The starting design is a nanobody (VHH) modelled against a FeoA domain protein from Clostridia, with CDR2, CDR3 and part of its framework lying across a largely hydrophobic patch of the target's strands. All structures and shifts in binding described here are computed, not measured.

Target sequence: MEKRKVLSKVEIGNLGKVLDINCEGDDRRRFLDLGVVKGTKIKPVLISPLGDPRAYEIRGSIIAFRKEDADKIEVFEV

Starting design: QLQLVESGGGLVQPGGSLRLSCEASGFTFSSYAIGWYRQAPGKQRELVAFILSDGLAFYADSVKGRFTISRDNAKNTVYLQMNSLRPEDTAIYYCATFAKPPDLGSFKPVYWGKGTPVTVSS

Residues are numbered sequentially along each chain, not by an antibody scheme. In CDR2, F58 rests against a broad stretch of the target, and Y59 forms a main-chain hydrogen bond with target I47. In CDR3, F107 bonds likewise with target I62, while L104 and S106 meet target L34 and I63, respectively. Binder L47, F50 and F98 gather around target I62, and binder D61 reaches target I12.

The first mutant, G105W, alters a CDR3 glycine that only grazes target I63. Its predicted affinity stays level with that of the starting design, which remains the current lead. The tryptophan lies against target R30, L34 and I63, so there appears to be room for bulk here but little reward for it.

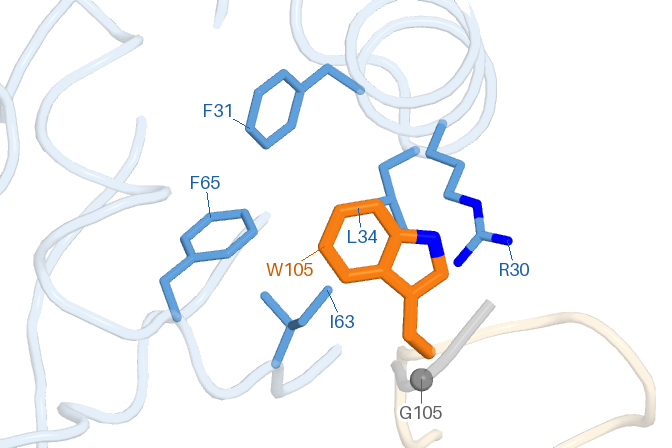
G105W with target R30, F31, L34, I63 and F65, showing the old residue in gray, the new in orange and the target's in blue. Throughout, dashed lines are the polar contacts of just the one model drawn; a bond that most other predictions lack is treated as absent in the text.

Y59M replaces the CDR2 tyrosine that bonds to target I47 and leans on target P49. With this change, the binder is expected to bind less avidly. No reliable pose emerges. Methionine keeps the same backbone groups, which suggests that the ring against the proline also matters.

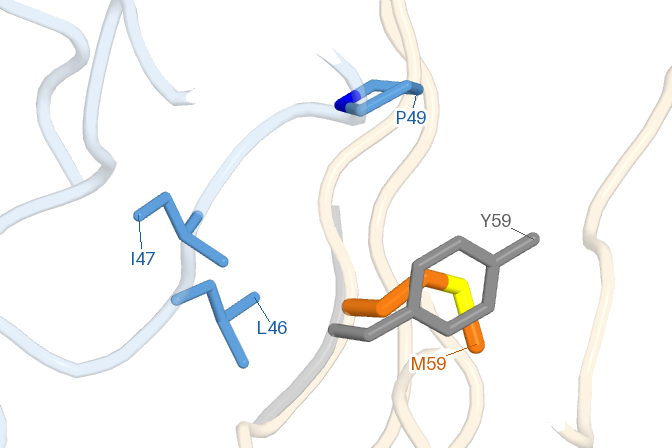
Y59M beside target L46, I47 and P49.

F58T changes the CDR2 ring that contacts target L46, I47, S48, P53, R54, A55 and A64. The predicted effect on binding is unfavorable. The mutant's placement is uncertain, probably because threonine is too small and polar to cover that surface.

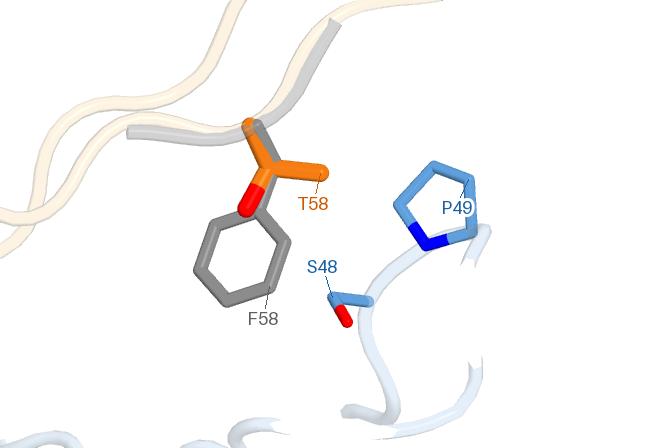
F58T near target S48 and P49, with the old binder laid onto the new pose.

S106P alters the CDR3 serine resting on target I63. For this mutant, computed affinity is about unchanged, and the change is not kept. Proline still meets I63. Binder K64 gains contact with target I47 and binder F107 settles against target I62, but binder F50 leaves I62, so the shifts may cancel.

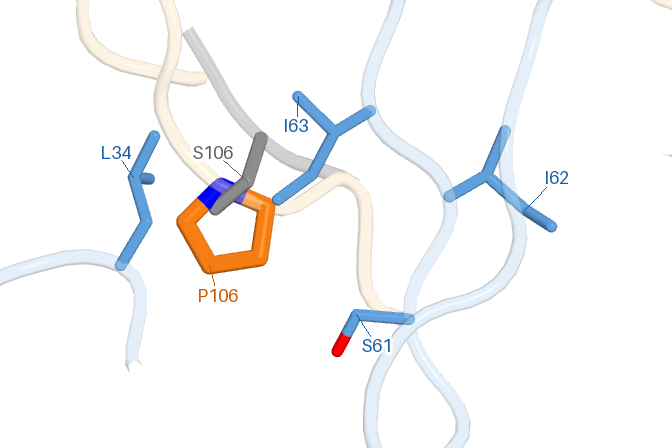
S106P among target L34, S61, I62 and I63.

P109E replaces a CDR3 proline that brushes target G60. By prediction, the binder may well bind just as before, so the current lead stands. The glutamate finds no lasting partner, as might be expected at the rim of the interface.

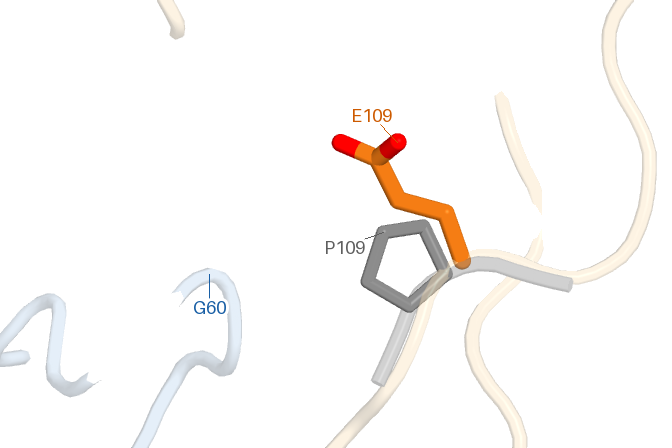
P109E next to target G60.

F58D puts an acid in place of the binder ring that sits against target L46, P53 and their neighbors. The computed verdict is unfavorable. The complex has no dependable pose; the likely costs are lost nonpolar contact and the removal of water from a charge.

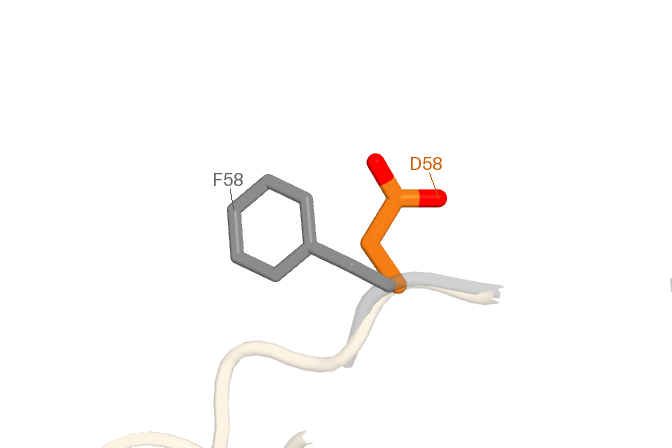
F58D with the old binder laid onto the new pose and no target residue near enough to draw.

F50Y adds a hydroxyl to the CDR2 ring lying on target L46 and I62. Predicted affinity falls relative to the current lead. The new contacts cannot be assigned with confidence, but those aliphatic side chains would offer a hydroxyl no hydrogen-bond partner.

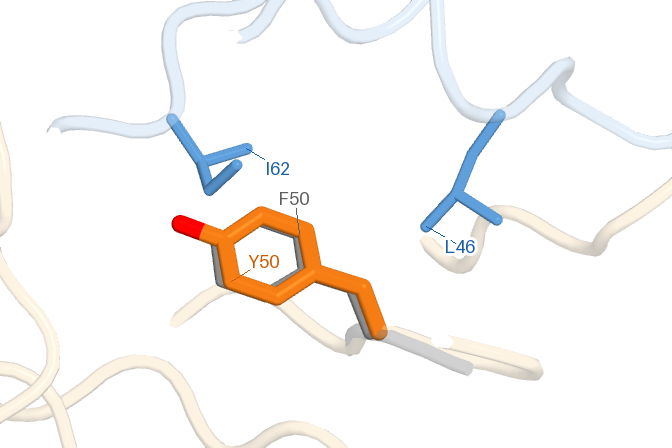
F50Y beside target L46 and I62.

F107I changes the CDR3 residue whose backbone pairs with target I62. The modelled binder holds the target less avidly and adopts no clear pose. A β-branched side chain may support this pairing less well than a flat ring does.

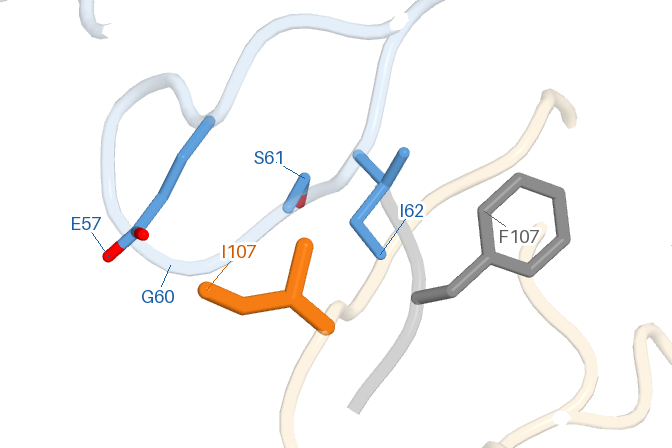
F107I near target E57, G60, S61 and I62, with the old binder overlaid on the new pose.

F107D places a short acid at the same position, opposite target I62. The binding prediction is unfavorable. The pose is unresolved, and a carboxylate plausibly suits the nonpolar surroundings of I62 poorly.

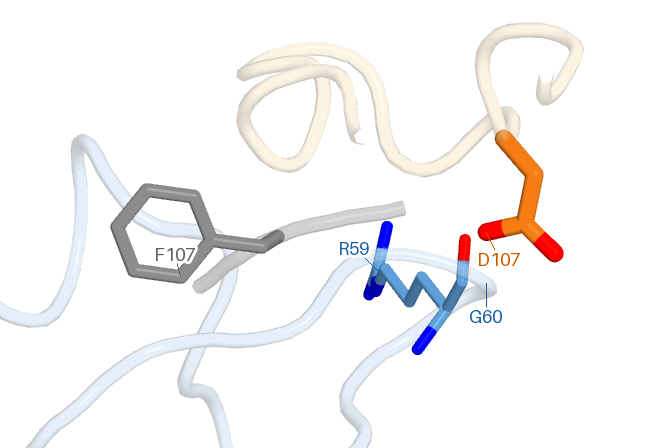
F107D near target R59 and G60, with the old binder overlaid on the new pose.

Y59I exchanges the binder tyrosine at target I47 and P49 for a branched hydrocarbon. For this mutant, computed affinity drops. No trustworthy arrangement is found, and hydrophobicity alone seems not to substitute for the tyrosine.

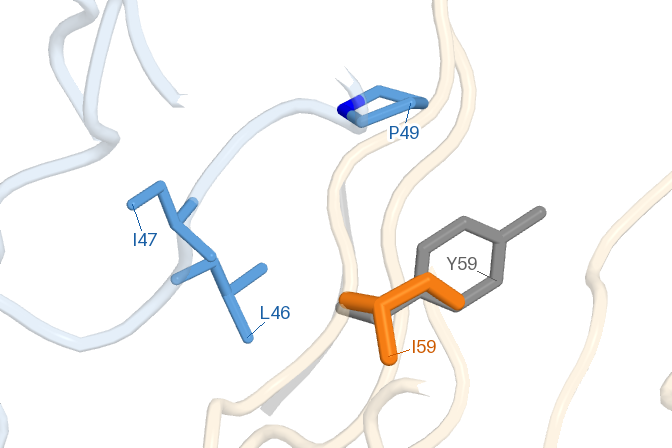
Y59I beside target L46, I47 and P49.

Y59V puts a smaller branched residue in place of the same ring on target P49. The binder is predicted to bind less tightly. Its placement is again doubtful; like methionine and isoleucine, valine lacks the aromatic face that probably suits the proline.

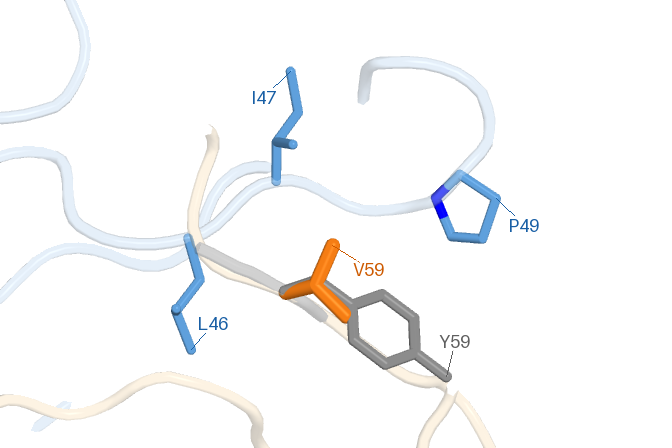
Y59V beside target L46, I47 and P49.

F107K introduces a long, basic side chain where the binder's backbone bonds to target I62. The modelled verdict is unfavorable, with no settled pose. Since both charges and isoleucine all rank below phenylalanine, loss of the ring is the simplest shared explanation.

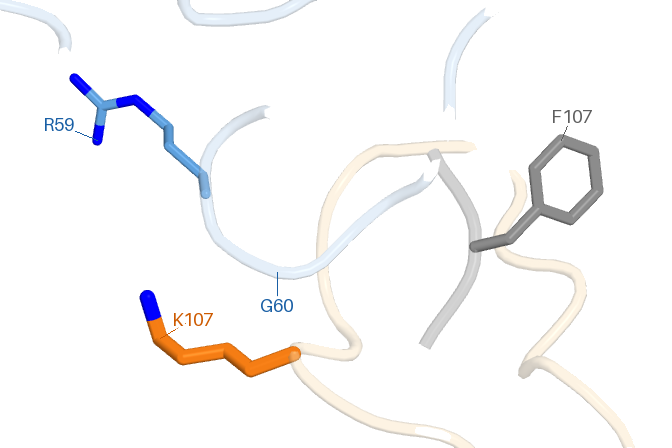
F107K near target R59 and G60, with the old binder superposed on the new pose.

F58Y adds a hydroxyl to the binder ring whose contacts include target A55 and A64. Predicted affinity declines. The mutant cannot be positioned reliably, which suggests a site too snug or too nonpolar for the extra oxygen.

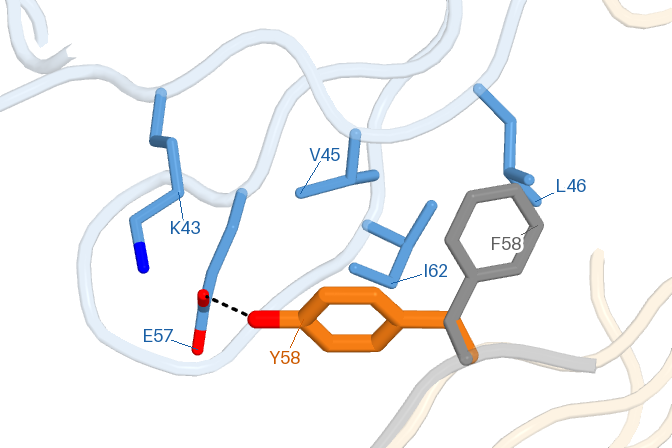
F58Y near target K43, V45, L46, E57 and I62, with the old binder superposed on the new pose.

F107W enlarges the aromatic CDR3 residue that is hydrogen-bonded to target I62. With it, the binder is expected to bind more avidly, and this mutant becomes the current lead. W107 keeps the backbone bond and also presses against I62, while framework K64 gains contact with target I47. The broader indole probably covers more of the nonpolar surface.

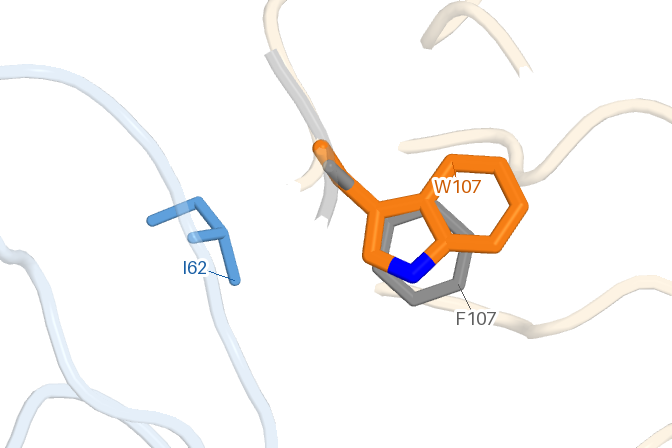
F107W against target I62.

P109G, made with W107 in place, removes the CDR3 proline that lightly touches target G60. The predicted effect is strongly unfavorable, and no credible pose remains. So slight a contact does not explain the loss. Glutamate is tolerated here in the starting design, so glycine's flexibility may be what unsettles the loop.

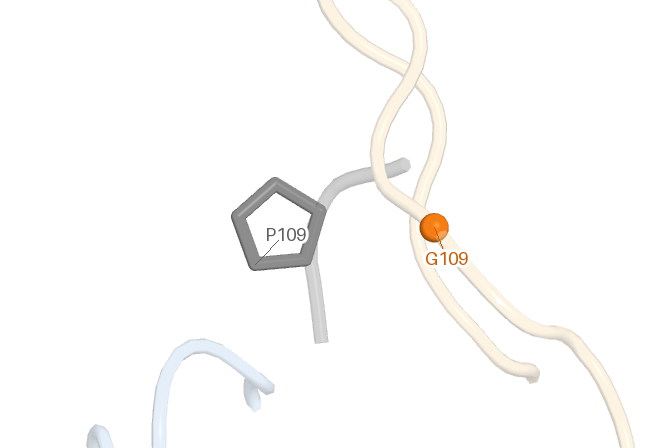
P109G with the old binder laid onto the new pose and no target residue near enough to draw.

F58D is now made in the W107 lead, again replacing the ring seated among target L46, P53 and A55. Computed affinity falls steeply. The pose is once more indeterminate, and the tryptophan in CDR3 apparently cannot make up for the missing CDR2 anchor.

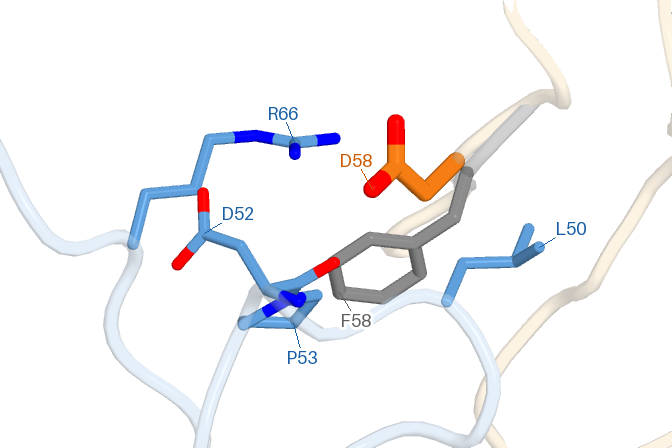
F58D near target L50, D52, P53 and R66, with the old binder laid onto the new pose.

I34F changes a residue in the binder's CDR1 that has no sustained contact with the target. The binder is predicted to bind more tightly, and the change joins W107 in the current lead. F34 makes no steady contact either, so the interface does not explain the gain. This position usually faces a nanobody's core, where a larger residue might brace the binding loops.

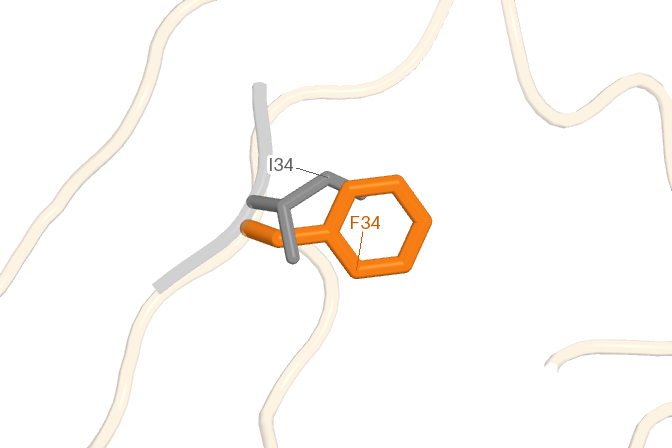
I34F, with no target residue near enough to draw.

G105D, added to F34 and W107, replaces the CDR3 glycine that now skims target L34, I62 and I63. The computed verdict is favorable, and the change is kept. D105 only brushes I62 and I63, so direct contact offers little explanation. Attraction to nearby target R30, which the neutral tryptophan would not feel in the same way, is possible, although no salt bridge is seen.

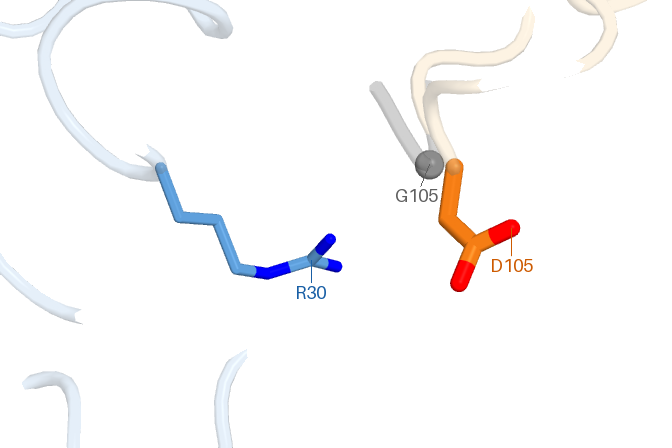
G105D near target R30.

The best design of the series combines I34F, G105D and F107W, and its predicted binding is far better than that of the start.

Final design: QLQLVESGGGLVQPGGSLRLSCEASGFTFSSYAFGWYRQAPGKQRELVAFILSDGLAFYADSVKGRFTISRDNAKNTVYLQMNSLRPEDTAIYYCATFAKPPDLDSWKPVYWGKGTPVTVSS

Its interface is modelled with confidence and retains the starting contacts. In addition, binder K64 lies against target I47 and P49 and hydrogen-bonds to the P49 backbone, binder L104 extends to target D33, and binder S106 hydrogen-bonds to target S61. W107 keeps its backbone bond to target I62, although its added packing there is no longer evident.

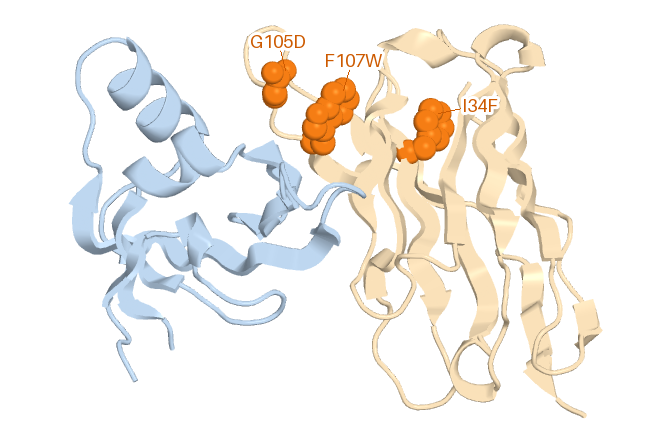
The final complex, with the target pale blue, the binder pale orange and the side chains that differ from the start as orange spheres.

Against this target, the predictions favor a binder that makes backbone hydrogen bonds to target I47 and I62 and covers the surrounding nonpolar surface with aromatic rings. In CDR2, that means phenylalanine at 50 and 58, where even an added hydroxyl is disfavored, and tyrosine at 59 against target P49. In CDR3, it means a large aromatic at 107, with tryptophan ahead of phenylalanine. Phenylalanine at binder position 34 and aspartate at 105 are also preferred, for reasons the contacts leave open, whereas bulk at 105 or proline at 106 brings no clear benefit. The predictions argue against small or charged residues at binder position 58, aliphatic ones at 59, isoleucine or a charge at 107, and glycine at 109.